# Tuning a nanobody against a cytochrome c oxidase subunit

The target was a cytochrome c oxidase subunit from Pentapetalae: MAEIELKTAPADFRFPTTNQTRHCFTRYIEFHRCVAAKGEESGDCGKFAKYYRSLCPGEWVEKWNEQRESGTFPGPL

The starting binder was this nanobody, numbered sequentially along its chain: EVQLVESGGGLVQPGGSLRLSCAASGRSISRDGLAWYRQAPGKGRELVAGINGRGRTKYADSVKGRFTISRDNAKNTLYLQMNSLRPEDTAVYYCAADRMAPPSSLLFDEDLMDYWGQGTLVTVSS

In silico complex, binder last:
């Protein structure tokens, strides 16, 4: 029972009340913010990649990647 | 039941050329981060070349200018053109796919690859 309000999360903000969902989305955002700051080739962002890959269902990540490419990603990226 | 199947390996003399193919089945790899790795006898596996979903490439320093990675999305196939081969290029070559890679990523990390082929042996010898 997280009391988190994640209004900037995916289309259904209140779903991130599960620890896994909230951690997954947070790590995905952290990775992309790291890359924006340090570049796509930077190994410094590798640990963030491993974090979200261990927490996120692959289908969610694939969908989010598609949404980012099309400009329809609902998060703060 | 996603499968990656390498082909094109073999014995070649120094200075020769080979073209490796990696045919994918079970899913489209058109948006994946794709890479070739190699493992020489007694050595760890190392990245040779990678290509992301936007077509940007990365090469190991030891192969720059000699190897070219490419993909043909219509055939669901990854290629590695290897020119000016040297004895130190002798290794088992593996193709790999990261289905979760952002299309812009150049982070071809072995630990992030979801699918691997069984490998094809390339031997460069007189």
């Amino acid at each position: 029972m997280a009391e988190i309000e994640l209004k900037t999360a995916p289309a259904d903000f209140r779903f991130p009340t599960t620890n896994q969902t909230r951690h997954c989305f947070t790590r995905y955002i952290e990775f992309h913010r790291c890359v924006a700051a340090k570049g796509e080739e930077s190994g410094d962002c590798g640990k963030f990649a491993k974090y979200y890959r261990s927490l996120c269902p692959g289908e969610w990540v694939e969908k989010w990647n598609e949404q980012r490419e099309s400009g329809t990603f609902p998060g703060p990226l | 039941e996603v499968q990656l199947v390498e082909s094109g390996g073999g014995l070649v003399q120094p200075g020769g050329s080979l073209r490796l193919s990696c045919a994918a089945s079970g899913r489209s790899i058109s948006r994946d981060g794709l890479a070739w790795y190699r493992q020489a006898p007694g050595k760890g596996r190392e990245l040779v070349a990678g290509i992301n979903g936007r077509g940007r490439t990365k090469y190991a320093d030891s192969v720059k200018g000699r190897f070219t990675i490419s993909r043909d999305n219509a055939k669901n196939t990854l290629y590695l053109q290897m020119n000016s081969l040297r004895p130190e290029d002798t290794a088992v070559y593996y193709c790999a796919a990261d289905r979760m890679a952002p299309p812009s990523s150049l982070l071809f990390d072995e630990d992030l690859m979801d699918y691997w082929g069984q490998g094809t042996l390339v031997t460069v010898s007189s």

Every structure and binding outcome here is a computed prediction, with nothing measured at the bench.

## 1. Ala101 to Asn

With Ala101 to Asn in its CDR3 loop, the binder was predicted to hold the target less tightly. Alanine had hydrogen-bonded through its backbone to target Asn65. The variant could not be placed reliably on the target, leaving the cause unclear. The starting design remained the reference, the best design so far and the base for the next variant.

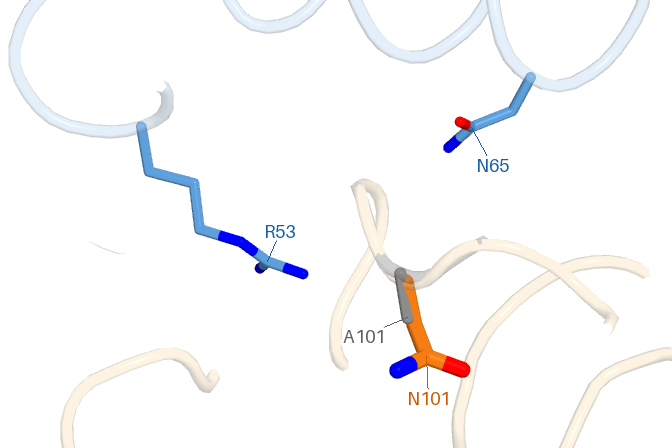
Ala101 to Asn near target Arg53 and Asn65, with the old side chain gray, the new one orange and target residues blue. Here and below, any dashes link polar atoms that lie close in one sampled model; some don't hold up in repeat predictions, and the text doesn't count them.

## 2. Pro103 to Ile

On this prediction, Pro103 to Ile in CDR3 would strengthen binding. Both residues rested against target Glu69, but their neighbors shifted. Binder Arg31 replaced Arg54 as the salt-bridge partner of Glu69, binder Leu107 replaced Pro102 against target Phe31, and binder Arg27 lost its bridge to target Glu62. Removing proline's rigid ring may have let the loop settle differently. This variant became the reference.

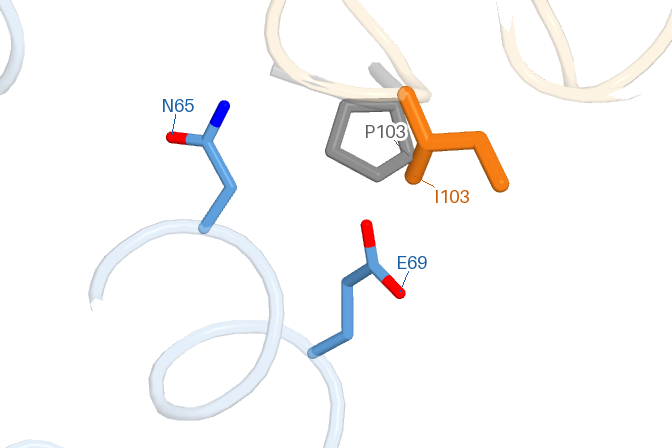
Pro103 to Ile beside target Asn65 and Glu69.

## 3. Asp32 to Trp, Leu112 to Phe

Next came Asp32 to Trp in CDR1 and Leu112 to Phe in CDR3, and predicted affinity improved. Asp32 had lacked a steady partner, whereas tryptophan lay against target Glu62 and hydrogen-bonded to it. Phenylalanine kept leucine's contacts with target Lys50 and Arg53 and also reached Ala49.

Aromatic rings can cover the carbon stretches of long charged side chains, and removing an aspartate near a glutamate may ease repulsion. Either swap could explain the gain, and both were carried forward.

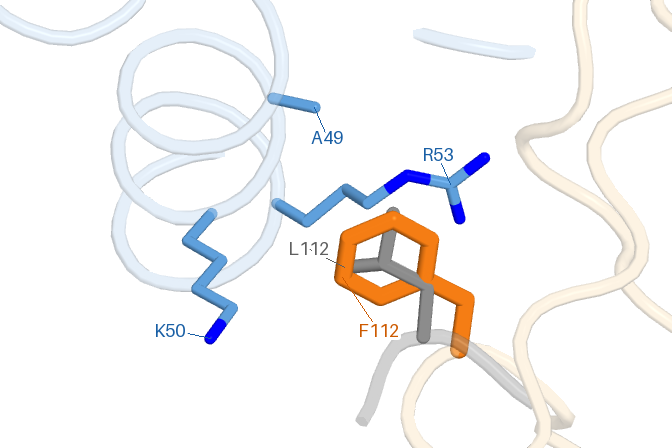
Leu112 to Phe beside target Ala49, Lys50 and Arg53.

## 4. Ser28 to Thr, Arg31 to Thr, Asp111 to Glu

Ser28 to Thr and Arg31 to Thr in CDR1, with Asp111 to Glu in CDR3, moved predicted binding upward. Position 28 had no lasting contact before or after. Thr31 gave up arginine's salt bridges to target Glu66 and Glu69 and only grazed Glu62 and Glu66.

Glu111, however, formed a salt bridge to target Lys50, which Asp111 had made at the start but no longer held. Glutamate's extra reach may have helped, though its effect was not isolated. All three swaps entered the reference.

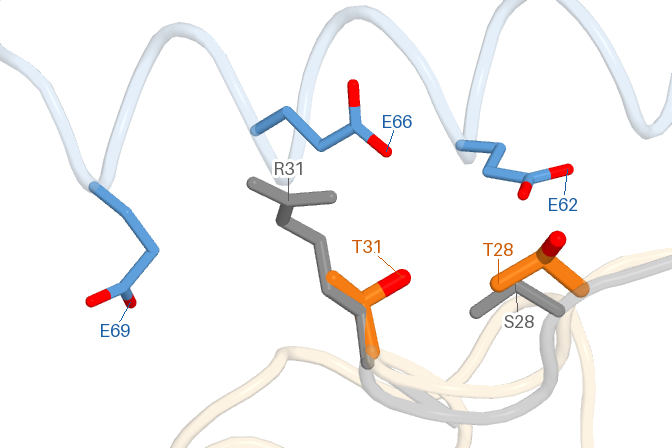
Arg31 to Thr and Ser28 to Thr, with target Glu62, Glu66 and Glu69.

## 5. Ser105 to Asn, Phe112 to Glu

The variant with Ser105 to Asn and Phe112 to Glu, both in CDR3, was expected to bind far less strongly than the reference. Asn105 lost serine's hydrogen bond to target Glu40. Glu112 formed salt bridges with target Lys50 and Arg53 but gave up the ring's close fit against Ala49 and Lys50. Exposed charge pairs compete with water, so they may have been poor compensation. Neither swap was kept.

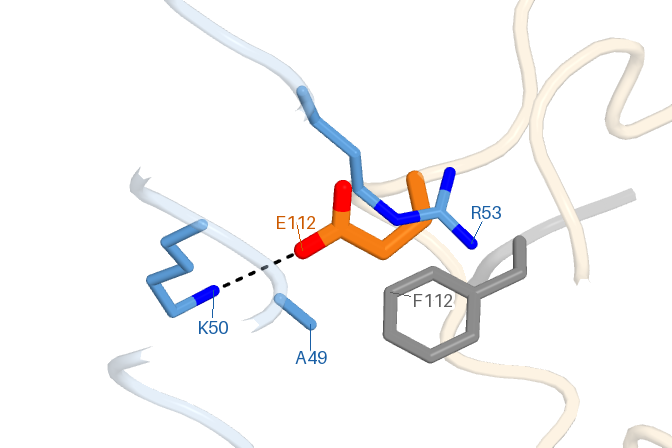
Phe112 to Glu beside target Ala49, Lys50 and Arg53.

## 6. Ile103 to Leu, Ser105 to Gly, Leu107 to His

With Ile103 to Leu, Ser105 to Gly and Leu107 to His in CDR3, the modeled binder held on much less tightly. Leu103 still met target Asn65 and Glu69 but missed Glu66. Gly105 had no hydroxyl for target Glu40, and binder Leu106 lost its backbone bond to that residue too.

Leu107 had rested on target Glu40 and Glu41; histidine stayed against Glu41 and hydrogen-bonded to the backbone of Glu40 and Ser42. Those new bonds apparently did not cover the losses, and the reference stood.

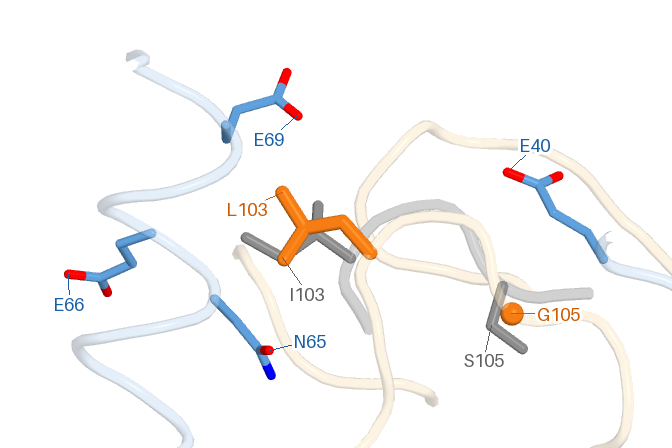
Ile103 to Leu and Ser105 to Gly, with target Glu40, Asn65, Glu66 and Glu69.

## 7. Arg99 to Thr, Met100 to Tyr, Phe112 to Ile

By this prediction, the CDR3 swaps Arg99 to Thr, Met100 to Tyr and Phe112 to Ile would make binding far weaker. They removed the arginine paired with target Glu62, the methionine nestled against target Arg53, Gly58 and Val61, and the ring over target Ala49, Lys50 and Arg53. No trustworthy bound arrangement emerged, so the new residues' contacts were unknown. The swaps were dropped.

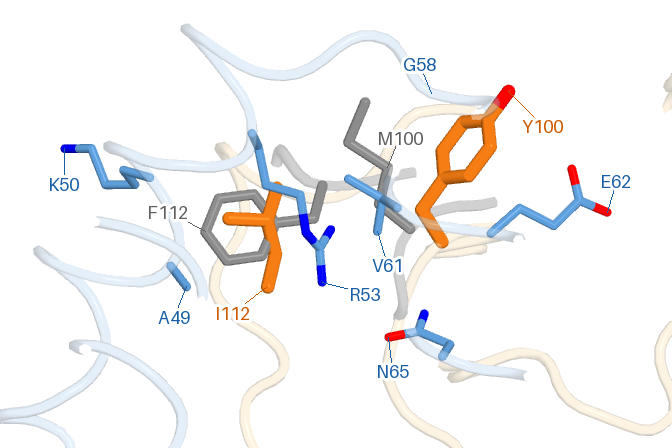
Met100 to Tyr and Phe112 to Ile, with target Ala49, Lys50, Arg53, Gly58 and Val61.

## 8. Ile103 to Pro, Phe112 to Leu

Ile103 to Pro and Phe112 to Leu restored two starting residues, and predicted affinity worsened sharply. Proline kept target Asn65 and Glu69 but lost Glu66, while leucine kept target Arg53 but lost Ala49 and Lys50. Binder residues 105 to 107 also let go of target Glu40, although binder Ser104 picked it up. This supported the isoleucine and phenylalanine as a pair, and both stayed.

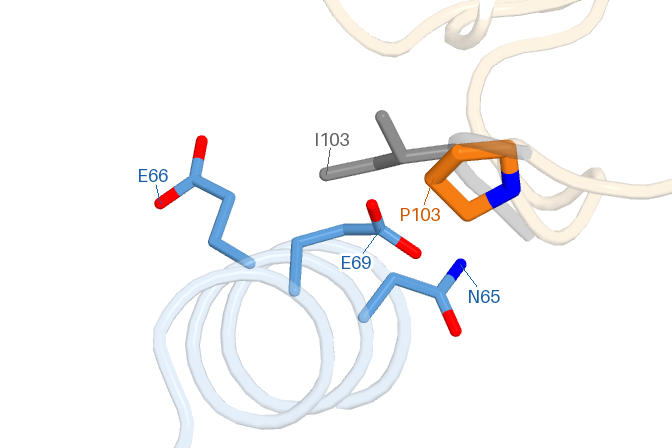
Ile103 to Pro beside target Asn65, Glu66 and Glu69.

## 9. Ile103 to Asp, Ser105 to Trp, Phe112 to Glu

The variant carrying Ile103 to Asp, Ser105 to Trp and Phe112 to Glu was predicted to bind much more weakly than the reference. Asp103 exchanged contact with target Asn65, Glu66 and Glu69 for a salt bridge to Arg68. Trp105 lost serine's hydrogen bond but spread across target Phe31, Val35, Glu40 and Cys45. Glu112 paired with target Arg53 and left Ala49 and Lys50.

Lost nonpolar contact at 103 and 112, plus an acid placed near target glutamates, may have outweighed the gains. Nothing was carried forward.

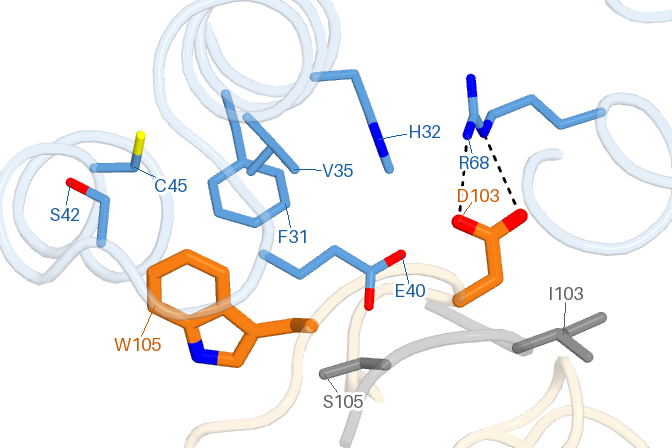
Ser105 to Trp and Ile103 to Asp, with target Phe31, Val35, Glu40, Cys45 and Arg68.

## 10. Pro102 to Leu, Ser104 to Gly

Pro102 to Leu and Ser104 to Gly in CDR3 sent computed binding steeply downward. Proline had sat against target Phe31 and His32, while serine only brushed target Glu69. The variant's placement was too uncertain to read contacts from. Losing a proline and adding a glycine both free the backbone, so the loop may have become too flexible. The reference was unchanged.

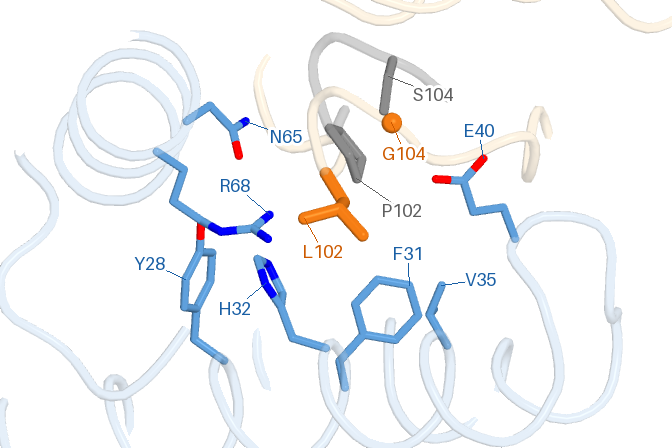
Pro102 to Leu and Ser104 to Gly near target Tyr28, Phe31, His32 and Glu40.

## 11. Arg99 to Asn, Ser105 to Asp, Phe112 to Leu

With Arg99 to Asn, Ser105 to Asp and Phe112 to Leu, the binder was predicted to grip far less tightly. Asn99 reduced the salt bridge with target Glu62 to a neutral hydrogen bond. Asp105 lost the bond to target Glu40, plausibly because like charges repel. Leu112 again reached target Arg53 without Ala49 or Lys50. Any of these could have contributed, and all were discarded.

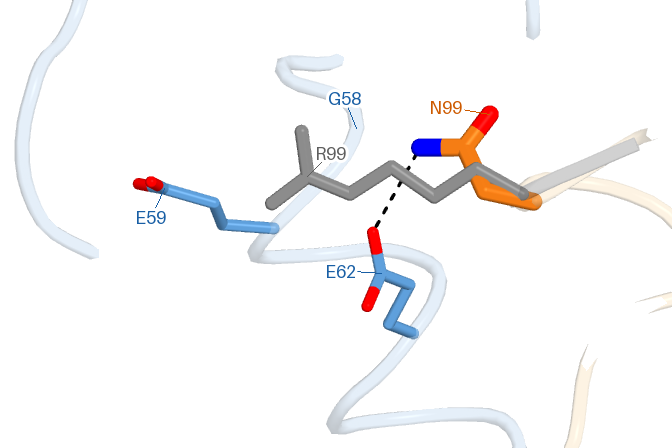
Arg99 to Asn beside target Gly58, Glu59 and Glu62.

## 12. Ile29 to Val

On this prediction, Ile29 to Val in CDR1 would leave binding about the same. Neither residue made lasting contact with the target, so trimming a carbon probably mattered little to the interface. The reference kept isoleucine.

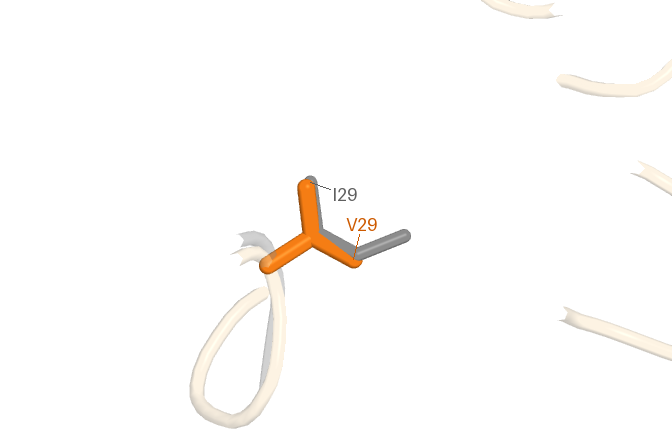
Ile29 to Val, with no target residue close enough to draw.

## 13. Pro102 to Gln, Ile103 to Val

After Pro102 to Gln and Ile103 to Val, predicted affinity was far worse. Glutamine hydrogen-bonded to target His32, Asn65 and Arg68 but lost proline's contact with Phe31. The shorter valine retained target Glu69 while losing Asn65 and Glu66. A snug fit and a constrained loop may have mattered more here than added hydrogen bonds. Both swaps were set aside.

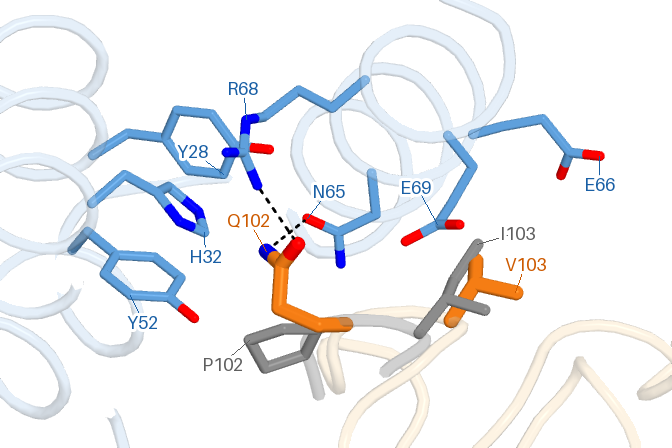
Pro102 to Gln and Ile103 to Val, with target His32, Asn65, Glu66, Arg68 and Glu69.

## 14. Pro102 to Gln, Ser104 to His

Pairing Pro102 to Gln with Ser104 to His moved predicted binding downward. Glutamine made the same trade as before, and histidine turned a glancing contact with target Glu69 into a hydrogen bond. Binder Met100 lost its backbone bond to target Tyr52. The loss was smaller than in the previous variant, which could reflect keeping Ile103, adding His104, or both. The reference held.

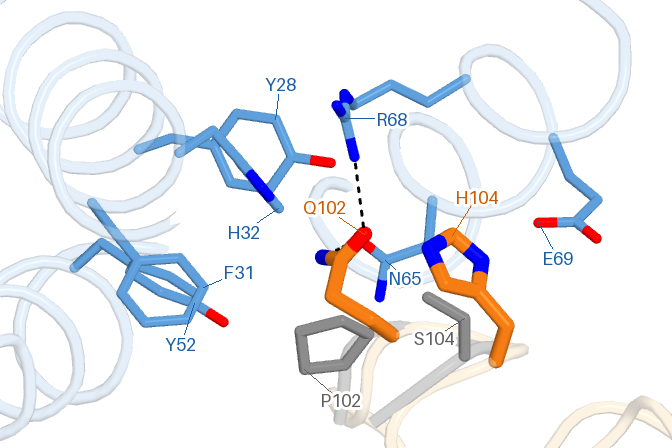
Pro102 to Gln and Ser104 to His, with target Phe31, His32, Asn65, Arg68 and Glu69.

## 15. Thr31 to Ser, Ala101 to Ser, Ile103 to Pro

The variant with Thr31 to Ser, Ala101 to Ser and Ile103 to Pro was expected to bind far less well than the reference. Ser31 lost threonine's faint contacts, and Ser101 preserved the backbone bond to target Asn65. Pro103 missed target Glu66, and binder Trp32 lost its hydrogen bond to target Glu62.

As in variant 8, binder Ser105 and Leu106 lost their bonds to target Glu40, suggesting that proline at 103 reshaped the loop beyond its own site. None of the swaps was adopted.

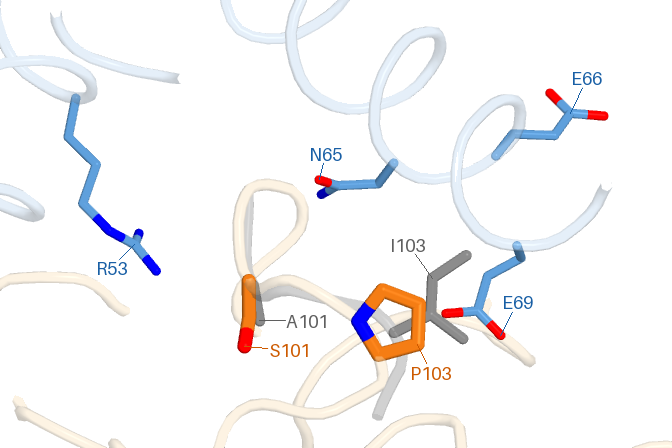
Ile103 to Pro and Ala101 to Ser, with target Arg53, Asn65, Glu66 and Glu69.

## 16. Met100 to Phe, Phe112 to Trp

With Met100 to Phe and Phe112 to Trp, the binder was computed to bind much less tightly. Both original side chains had leaned on target Arg53, so enlarging them together may have crowded that spot. The variant gave no dependable bound structure to check this against, and it was dropped.

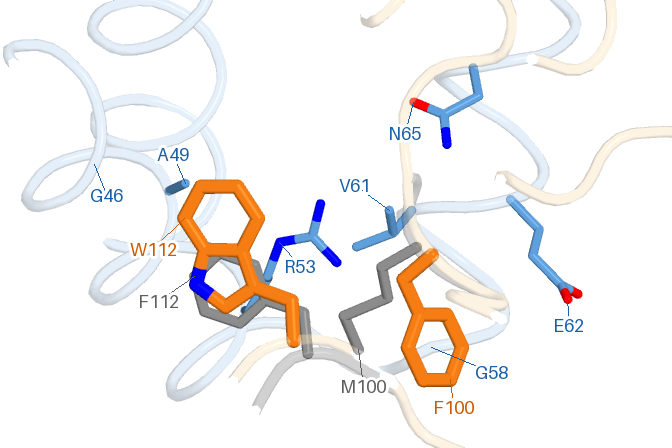
Met100 to Phe and Phe112 to Trp near target Ala49, Arg53, Gly58 and Val61.

## 17. Arg99 to Asn, Met100 to Tyr, Ala101 to Tyr

By this prediction, Arg99 to Asn, Met100 to Tyr and Ala101 to Tyr would greatly weaken binding. Asn99 again replaced the salt bridge to target Glu62 with a hydrogen bond. Tyr100 kept methionine's contacts, leaned on target Tyr52 and bonded to the backbone of Cys56 and Gly58. Tyr101 kept its backbone bond and reached target Phe31 and Ala49.

These richer contacts did not explain the result, though the lost charge or strain from fitting the rings might. The reference stayed.

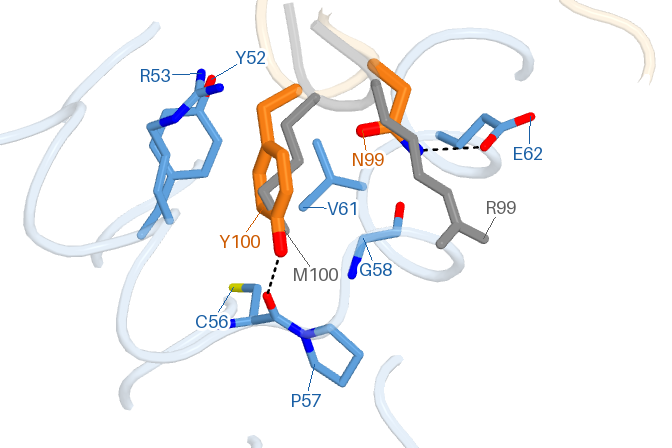
Met100 to Tyr and Arg99 to Asn, with target Tyr52, Arg53, Cys56, Gly58 and Glu62.

## The final design

The best design was variant 4, predicted to bind far better than the start. It carried Ser28 to Thr, Arg31 to Thr, Asp32 to Trp, Pro103 to Ile, Asp111 to Glu and Leu112 to Phe. Confidence in its modeled interface was moderate.

Final sequence: EVQLVESGGGLVQPGGSLRLSCAASGRTISTWGLAWYRQAPGKGRELVAGINGRGRTKYADSVKGRFTISRDNAKNTLYLQMNSLRPEDTAVYYCAADRMAPISSLLFDEEFMDYWGQGTLVTVSS

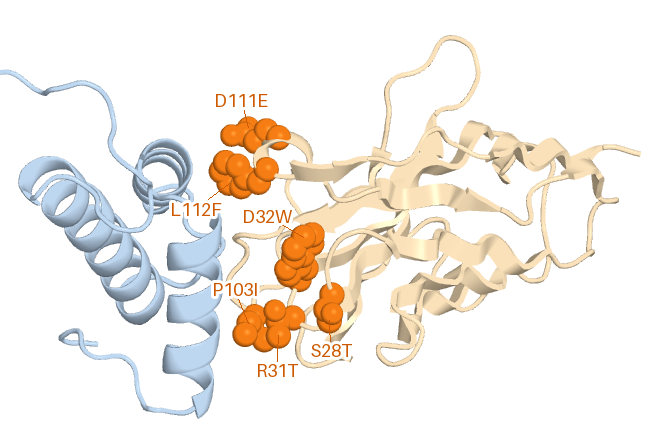
The final complex, with the target pale blue, the binder pale orange and side chains that differ from the start as orange spheres.

## What this target wants

The predictions favor an interface carried mainly by CDR3, with nonpolar side chains fitted against the target's helices. Binder Ile103 lies along target Asn65, Glu66 and Glu69, and was the only gain tested alone. Binder Phe112 covers target Ala49, Lys50 and Arg53, flexible Met100 fits against target Arg53, Gly58 and Val61, and rigid Pro102 meets target Phe31 and His32.

Around these, the predictions favor complementary charges: binder Asp98 and Glu111 for target Arg53 and Lys50, and binder Arg54 and Arg99 for target Glu69 and Glu62. Hydrogen-bond donors complete the fit, with binder Trp32 at target Glu62 and the small Ser105 at target Glu40. The backbones of binder Ala101 and Leu106 hold target Asn65 and Glu40.

The predictions argue against shrinking positions 103 or 112 or making them acidic, replacing Pro102 or Ser105, neutralizing Arg99, and putting rings at 100. Those warnings come from combined swaps, so individual blame is uncertain, while asparagine at 101 was unfavorable on its own. Above all, they favor preserving the close nonpolar fit: variants that traded it for extra hydrogen bonds or salt bridges in CDR3 were repeatedly predicted to bind more weakly.